Researcher: The binder covers a largely hydrophobic surface formed by a helix and neighboring strands of the target, an HTH luxR-type domain-containing protein from Cyanophyceae.

The target sequence is: MSHATTSVKQQPPNLVVLPSLASPVEPEVLPSDAITADYLAIVFETVLGRIFPSQGLMLLDSQGRLLQSSPKARLLCKTLQGAPDIASGKQGRQPNDQLPREIEKLADYLIESRQLFPGQPVQLQDDIFRSDKTRMQIQAEWIALDAQQASHIVVTLEDLTEVAHQRALFDAFRYRLTPREAEVWELYLQGFSYRQIGKALFITINTVKRHMKSIHVKRTFRAD

The starting design, an 82-residue minibinder, is: MAKPFTLDEVEDLLEEALAELRRFNGGDTTKKEEERLVRLFFHFLRRNPEYIRSDDGDSDSVDDILDEIDDLEDFFIRLVSR

Structure prediction before any mutation:
């Protein structure tokens, strides 16, 4: 059993303060660096897939343009955009046109936040819950890859329905959810509505709402 | 249900990633590319400490895990920068 992301697992609010060492994109990057960076994303997914099998990885430049994505990230972007479209590429033919709108917006907010508050490193998160049962979490933050300056943006995607059981168990341990709260949370992550959760667990919708409120309180304050 | 990894197991995975990078270029990787891989790898771990446990197994404090991750990153950055 393990703990969630930072020493503070604060999903709401979406801002997480992390050290950031900003810098522009390295001007001496050659085409061979771009090819190696694509392989880095692939190698990371195959190796890191034993640790984090549900997560996709994207690397963006300082202007939010896509530099690389892992195979899992490309699959998840396709899911975000629906079938049978190509991940971000069909409506435009440029790297930024390949990004789902949700990711473009999150990256734009991250870039704007640094312009407005340059000394405040942030991590932004958006949970995408749709009527087609999509339950996806995306996160974006600045990263310093080349020096002590943050020059790139990392985007992480996770399809929460793929890992709902495992995530619910991790969250139950980390946030000390009761067994009933863990059952409610798992069904929620699987994409069930509050009404459907109540039917599955034989409890009222108001009881589901109470459990969900308790879960969110525990996730907000327990992580620290 | 998968168990969390120890930092020793994570170290082994990072060495596998570095070896794969080196094979991709026929052994012609730059120190810059290796440093980028190390920084990206540890950035991802730092965001997901719940999947990692300490090697001694005594403490699951997120702060303790993050401190150990930072130390391991510093070690690898020095190693690949040599």
């Amino acid at each position: 059993m393990s703990h969630a992301t930072t020493s503070v697992k604060q999903q709401p609010p979406n801002l997480v303060v992390l050290p950031s060492l900003a810098s522009p994109v390295e001007p001496e990057v050659l085409p061979s660096d771009a090819i190696t960076a694509d392989y880095l994303a692939i190698v990371f997914e195959t190796v890191l897939g034993r640790i984090f099998p549900s997560q996709g990885l994207m690397l963006l430049d300082s202007q939010g343009r896509l530099l690389q994505s892992s195979p899992k990230a490309r699959l998840l972007c396709k899911t975000l955009q629906g079938a049978p479209d190509i991940a971000s590429g069909k409506q435009g033919r440029q790297p930024n046109d390949q990004l789902p709108r949700e990711i473009e917006k999150l990256a734009d907010y991250l870039i704007e936040s640094r312009q407005l508050f340059p000394g405040q490193p942030v991590q932004l998160q958006d949970d995408i819950f749709r009527s087609d049962k999509t339950r996806m979490q995306i996160q974006a933050e600045w990263i310093a890859l080349d020096a002590q300056q943050a020059s790139h943006i990392v985007v992480t995607l996770e399809d929460l329905t793929e890992v709902a059981h495992q995530r619910a168990l991790f969250d139950a341990f980390r946030y000390r959810l009761t067994p009933r709260e863990a059952e409610v949370w798992e069904l929620y992550l699987q994409g069930f509505s509050y009404r459907q959760i109540g039917k599955a667990l034989f409890i009222t919708i108001n009881t589901v709402k109470r459990h969900m409120k308790s879960i969110h309180v525990k996730r907000t304050f327990r992580a620290d | 249900m998968a168990k969390p990894f120890t930092l020793d197991e994570v170290e082994d995975l990072l060495e596998e990633a570095l070896a794969e990078l080196r094979r991709f270029n026929g052994g012609d990787t730059t120190k810059k590319e290796e440093e980028r891989l190390v920084r990206l790898f540890f950035h991802f771990l730092r965001r997901n400490p719940e999947y990692i446990r300490s090697d001694d197994g005594d403490s699951d404090s997120v702060d303790d895990i993050l401190d150990e991750i930072d130390d391991l990153e510093d070690f690898f950055i020095r190693l690949v920068s040599r």

How do they meet?

Modeller: Binder helix 1 follows the target helix from Y39 to I51, while helix 2 also reaches the strands, around target L57 and E141. All structures and effects discussed here come from a structure prediction model, and real binding may differ.

Researcher: What happens with E20K and F24A in helix 1?

Modeller: Predicted affinity is about unchanged, so the starting design remains the incumbent, our best so far. K20 trades target V43 for I42 and a hydrogen bond to T46, while A24 loses the ring's contacts with target I35 and Y39. The pose shifts, and gains may offset losses.

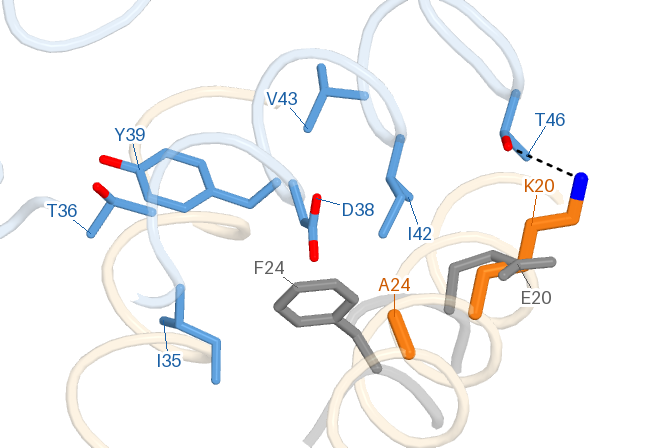
E20K and F24A near target I35, Y39, I42 and T46, with old side chains gray, new ones orange and target residues blue. Each close-up shows one of several predicted models, with close polar atoms joined by dashes; the discussion ignores those that don't recur across predictions.

Researcher: And H43W, in helix 2?

Modeller: It is expected to enhance affinity and joins the incumbent. Tryptophan keeps histidine's hydrogen bond to target E141 and its contact with I143, and in a shifted pose also reaches V154 and T156. The larger ring probably covers the strands better while still offering an NH donor.

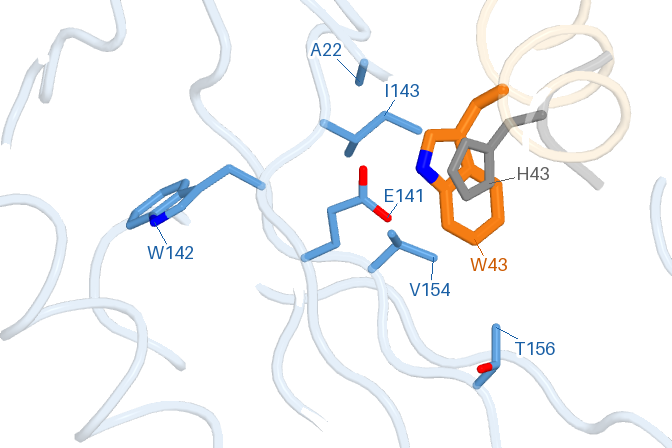
H43W with target E141, I143, V154 and T156.

Researcher: How does R36Q fare in the same helix?

Modeller: The calculation disfavors it, so R36 stays. Arginine forms a salt bridge with target D146, hydrogen-bonds to the A34 backbone and touches I35 and L145. Glutamine, shorter and neutral, retains only L145, which suggests that the polar links matter in this design.

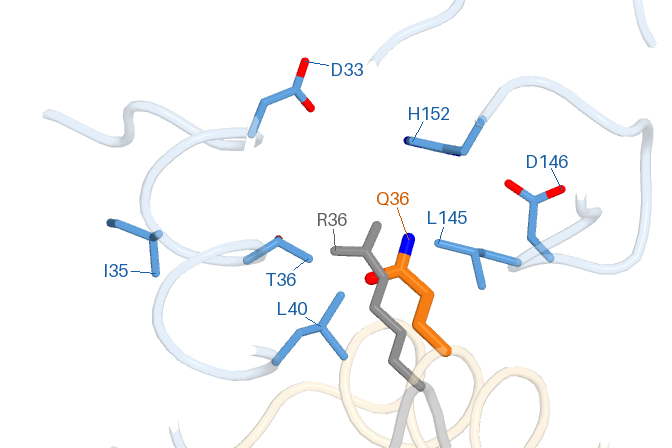
R36Q with target I35, L145 and D146.

Researcher: What about A2G, in the N-terminal loop?

Modeller: No real change in affinity is expected, and the incumbent stands. Alanine only grazes target F170 and glycine has no stable partner, so there seems little to lose.

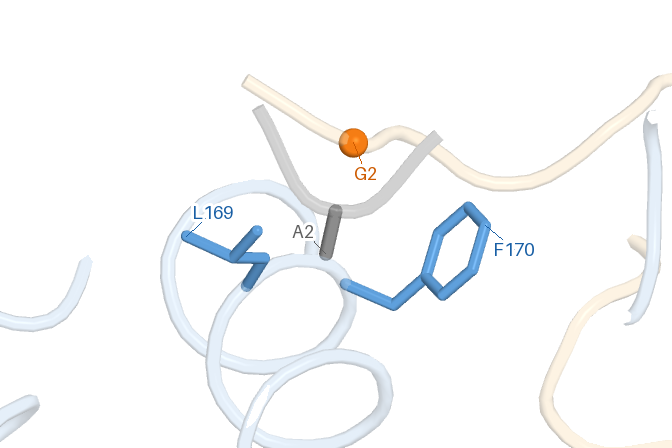
A2G near target L169 and F170, with the old binder overlaid on the new pose.

Researcher: The next step pairs E20R with L21I in helix 1.

Modeller: Together they are expected to reduce affinity, and the pair is dropped. Position 20 moves from target V43 to I42, and position 21 from a faint touch on V43 to Y39. Binder E33 gains a hydrogen bond to target Y39, but binder A17, F24 and F44 each lose a hydrophobic contact. Those losses may outweigh the gains, though neither substitution can be singled out.

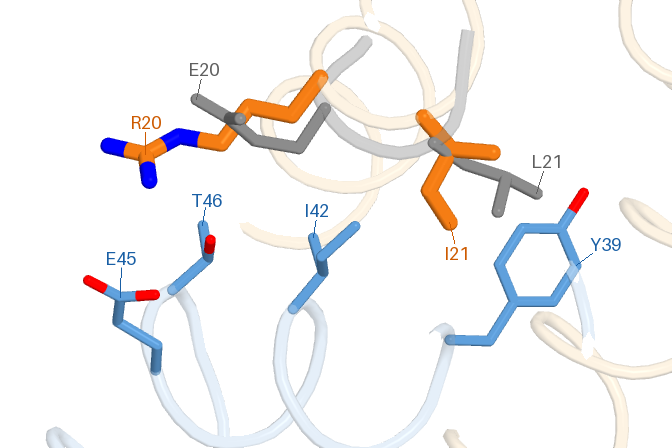
E20R and L21I near target Y39, I42 and E45, with the old binder overlaid on the new pose.

Researcher: And F5Y in the N-terminal loop with F41M in helix 2?

Modeller: This pair is disfavored by the calculation and is not kept. Y5 retains target I51 and adds R50, hydrogen-bonding to its backbone, while position 41 exchanges target L48 for V47. The pose shifts, and binder A17, F24 and L37 lose contacts along the target helix, which may be the cost.

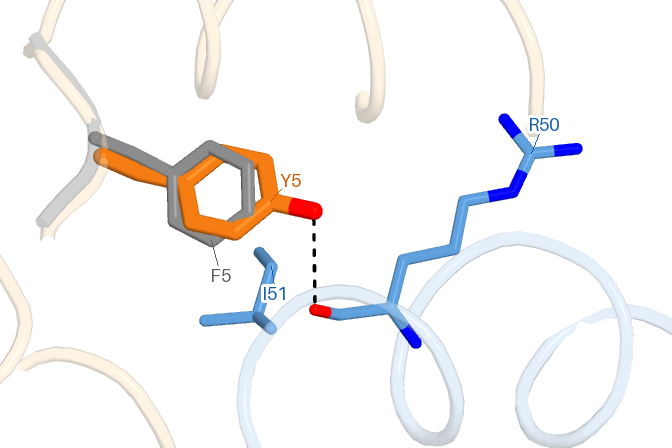
F5Y beside target R50 and I51, with the old binder overlaid on the new pose.

Researcher: What does N25S do in helix 1?

Modeller: Predicted affinity falls, so N25 remains. Both side chains merely brush target Y39, and contacts elsewhere are both gained and lost. The local picture does not explain the result.

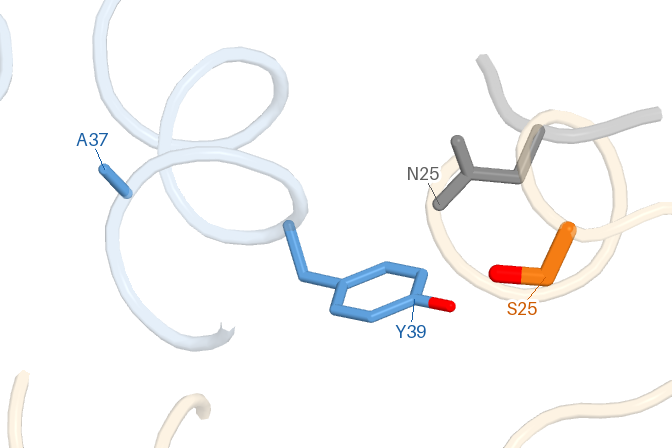
N25S near target A37 and Y39.

Researcher: Suppose A2Q is combined with L21I.

Modeller: The calculation favors this step, and both join W43 in the incumbent. Q2 rests against target P53, and I21 against Y39 and I42, where their predecessors hardly reached the target. As the pose shifts, binder E33 gains a hydrogen bond to the target T36 backbone, while binder E16 loses its salt bridge to target R50. Better seating around Y39 may help, but the credit cannot be divided.

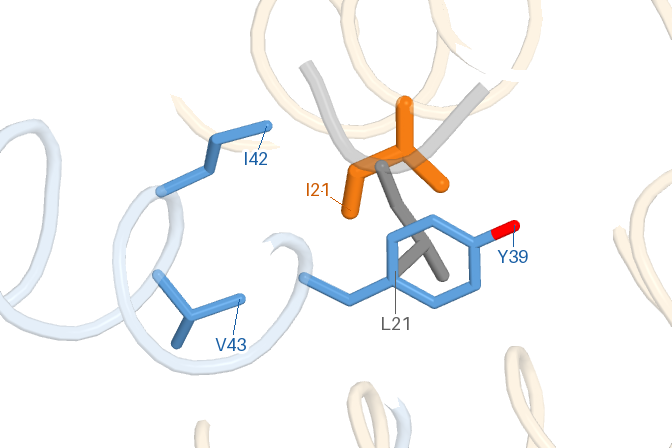
L21I with target Y39, I42 and V43, the old binder overlaid on the new pose.

Researcher: How about E20R alone on that incumbent?

Modeller: It is expected to reduce affinity, so E20 stays. Arginine keeps target I42 and adds a salt bridge to E45 and a hydrogen bond to T46. However, binder L40 loses target L59 and L145, and binder F44 loses target F44. The new polar links may be poor payment for hydrophobic packing under helix 2.

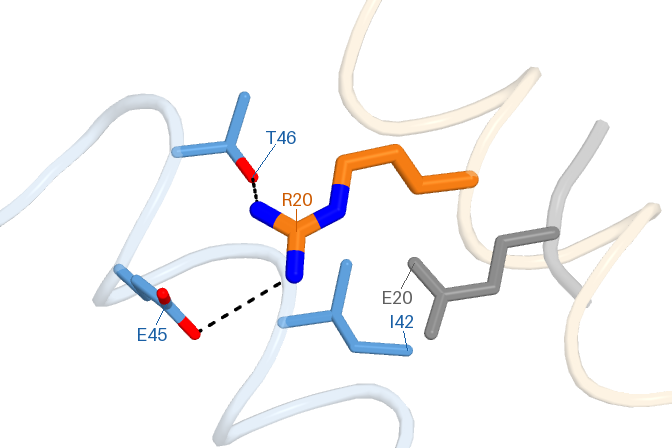
E20R with target I42, E45 and T46.

Researcher: What follows from Q2E in the loop and L13A in helix 1?

Modeller: A large drop in predicted affinity, and neither is kept. Position 2 leaves target P53 for L169 and F170, and position 13 leaves target I51 for V47. Removing most of the leucine plausibly weakens the cover over I51, although the new charge could also contribute.

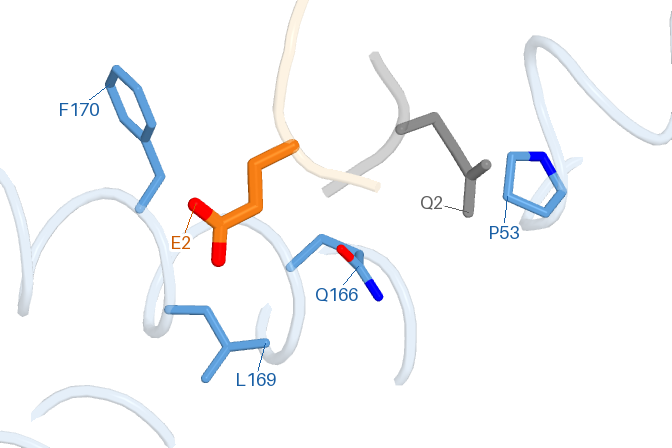
Q2E with target P53, L169 and F170.

Researcher: And the loop substitutions M1N and Y51L?

Modeller: They are strongly disfavored by the calculation, and the incumbent holds. N1 loses methionine's contact with target Q166, while L51 still meets target F52, as tyrosine did. Binder F5, I21 and E33 also lose contacts, so the disturbance looks widespread, with no clear single cause.

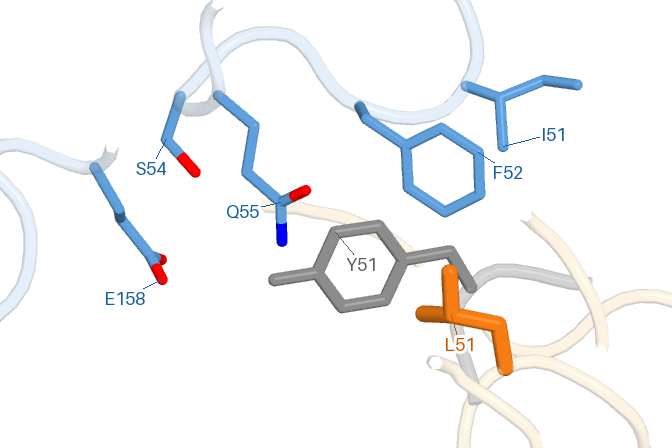
Y51L near target I51, F52 and Q55.

Researcher: Next are F44V in helix 2 and N48Q in the loop after it.

Modeller: These are expected to reduce affinity sharply and are set aside. Valine keeps target L48, F52 and L57 but loses the ring's reach to target F44 and V154. Glutamine stays on target F52 but loses asparagine's hydrogen bond to Q55. An underfilled hydrophobic patch, a misplaced amide or both could be responsible.

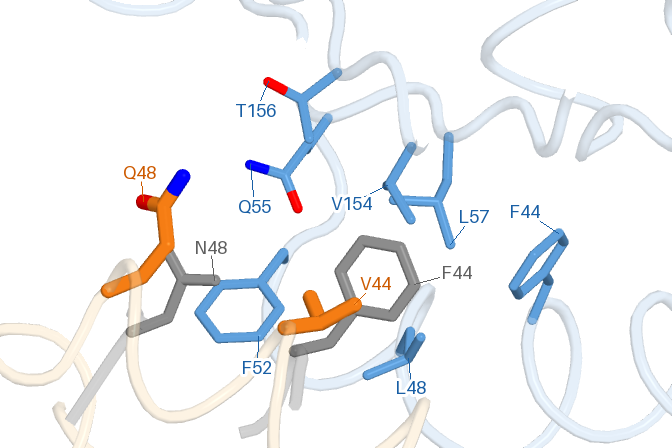
F44V and N48Q with target F44, F52, Q55 and V154.

Researcher: What about F41M by itself?

Modeller: It is favored by the calculation and enters the incumbent. Phenylalanine touches target V47, L48 and I51, whereas methionine lies against V43 and V47. Binder V10 now reaches target I51, and binder L13 reaches R50, so the flexible side chain may let helix 1 settle closer. The earlier result with F5Y could reflect that partner or the different background.

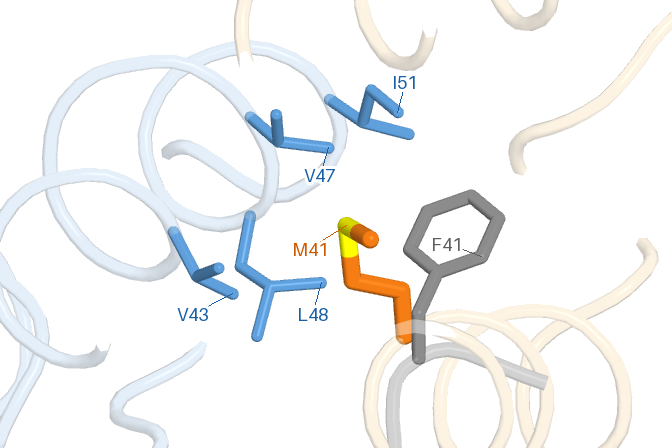
F41M with target V43, V47, L48 and I51.

Researcher: And V10M, in helix 1?

Modeller: Affinity is expected to fall, so V10 is retained. Either residue contacts target I51, and there are gains elsewhere, including a salt bridge from binder E50 to target R167. The contacts leave this outcome unexplained.

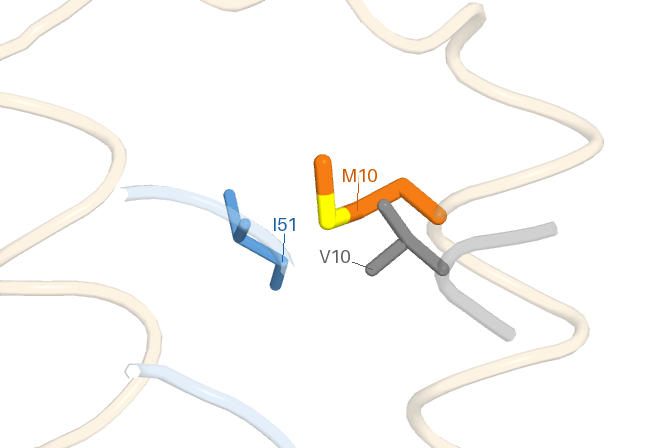
V10M beside target I51.

Researcher: What does R36Q do on the present incumbent?

Modeller: This time the calculation is indifferent, and R36 stays. Glutamine again loses the links to target A34 and D146, but it touches I35 as well as L145, and binder F44 gains target F52. These may compensate, so arginine's value appears to depend on its surroundings.

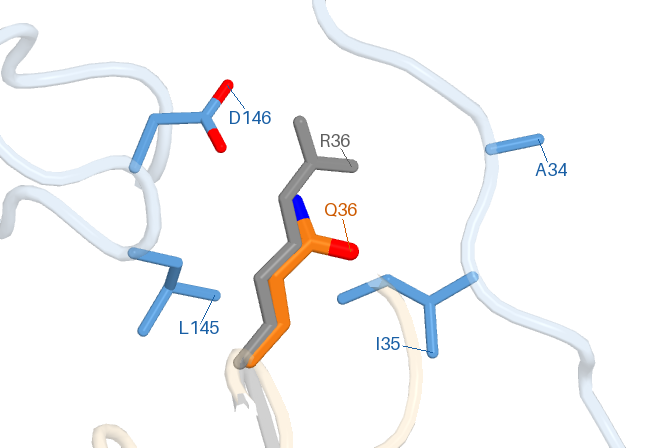
R36Q with target A34, I35, L145 and D146.

Researcher: How do L13V in helix 1 and F44Y in helix 2 fare?

Modeller: The calculation strongly disfavors them, and both are discarded. V13 keeps target I51 but swaps R50 for V47. Y44 hydrogen-bonds to target Q55 and gains F52 and T156, yet loses target F44 and V154, just as valine did there. The hydroxyl may draw the ring toward polar partners, though its effect is not separated from that of L13V.

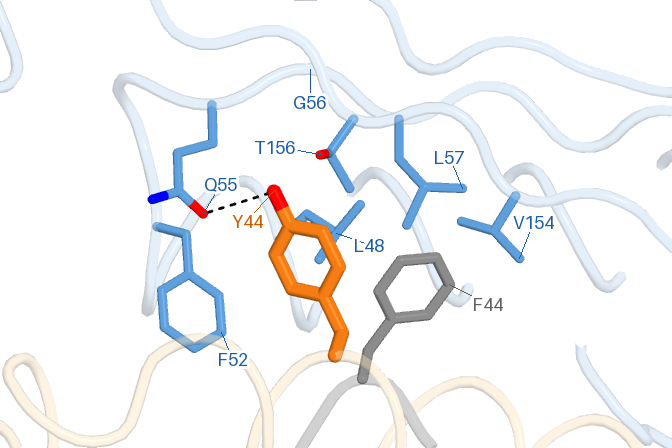
F44Y with target L48, F52, Q55, L57 and V154.

Researcher: What about T29W, in the loop between helices 1 and 2?

Modeller: It is expected to reduce affinity greatly, so T29 stays. Both residues lie against target Y39, but binder E33 loses its hydrogen bond to the target T36 backbone. The bulky ring may crowd this corner, although the contacts scarcely explain so large an effect.

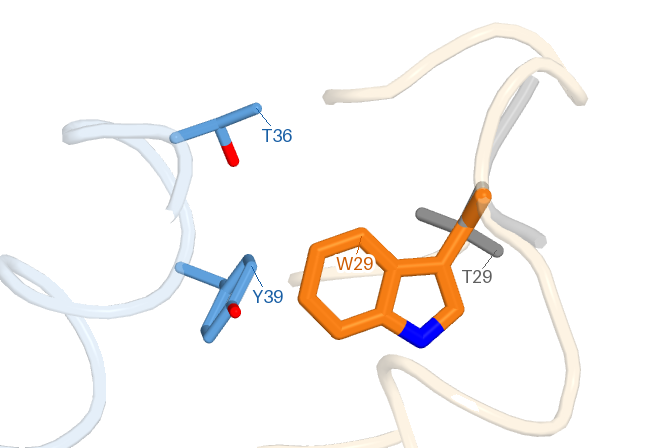
T29W near target T36 and Y39.

Researcher: And L40A, in helix 2?

Modeller: Predicted affinity drops steeply, and the incumbent is unchanged. Leucine spans target F44, L59 and L145, while alanine only skims L145, probably leaving a gap between the target's helix and strands. Binder E33 also loses its hydrogen bonds to target T36.

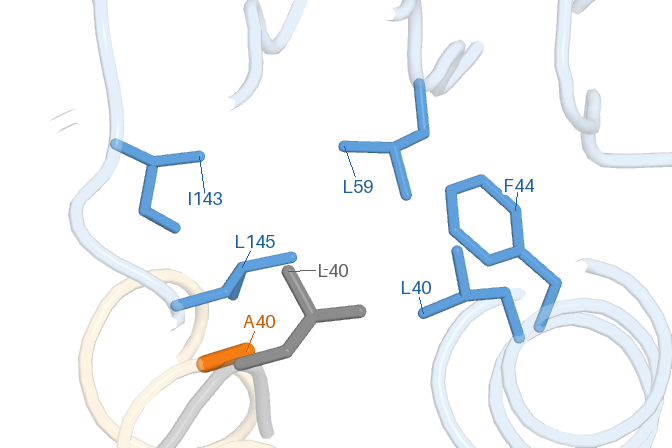
L40A with target F44, L59 and L145.

Researcher: Which design is best overall?

Modeller: The incumbent carrying A2Q, L21I, F41M and H43W. The calculation favors it greatly over the start, and its interface is predicted with confidence.

Its sequence is: MQKPFTLDEVEDLLEEALAEIRRFNGGDTTKKEEERLVRLMFWFLRRNPEYIRSDDGDSDSVDDILDEIDDLEDFFIRLVSR

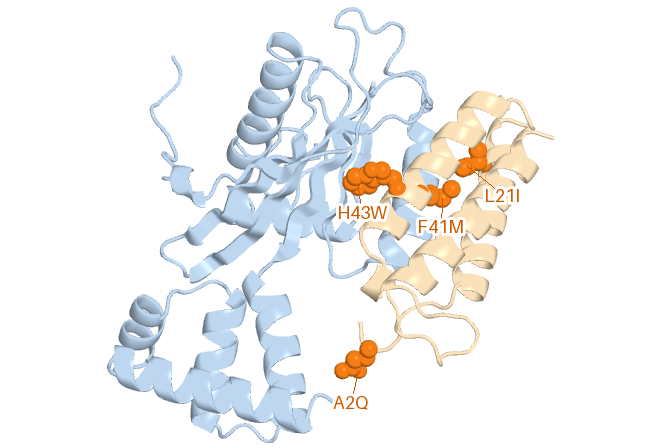
The final complex, with the target pale blue, the binder pale orange and side chains that differ from the start as orange spheres.

Researcher: What does this target want from a binder?

Modeller: The predictions favor a hydrophobic face on helix 2. Binder L40 spans target F44, L59 and L145, a flexible M41 lies on target V43 and V47, and a broad W43 covers target E141, I143 and V154. Binder F44 reaches from target F44 to V154, while L13 and I21 cover opposite ends of the target helix, although the evidence for these three comes from paired substitutions.

Around that core, the favored design links binder E33 to target T36, N48 to target Q55, R47 to target E141 and R36 to target D146, the last being dispensable in one background. The predictions argue against shrinking binder L40, placing tryptophan at 29 or arginine at 20, and the substitutions V10M and N25S. More tentatively, they discourage shortening L13 or replacing binder F44. New hydrogen bonds and salt bridges generally do not improve predicted affinity when hydrophobic contacts are lost along the way.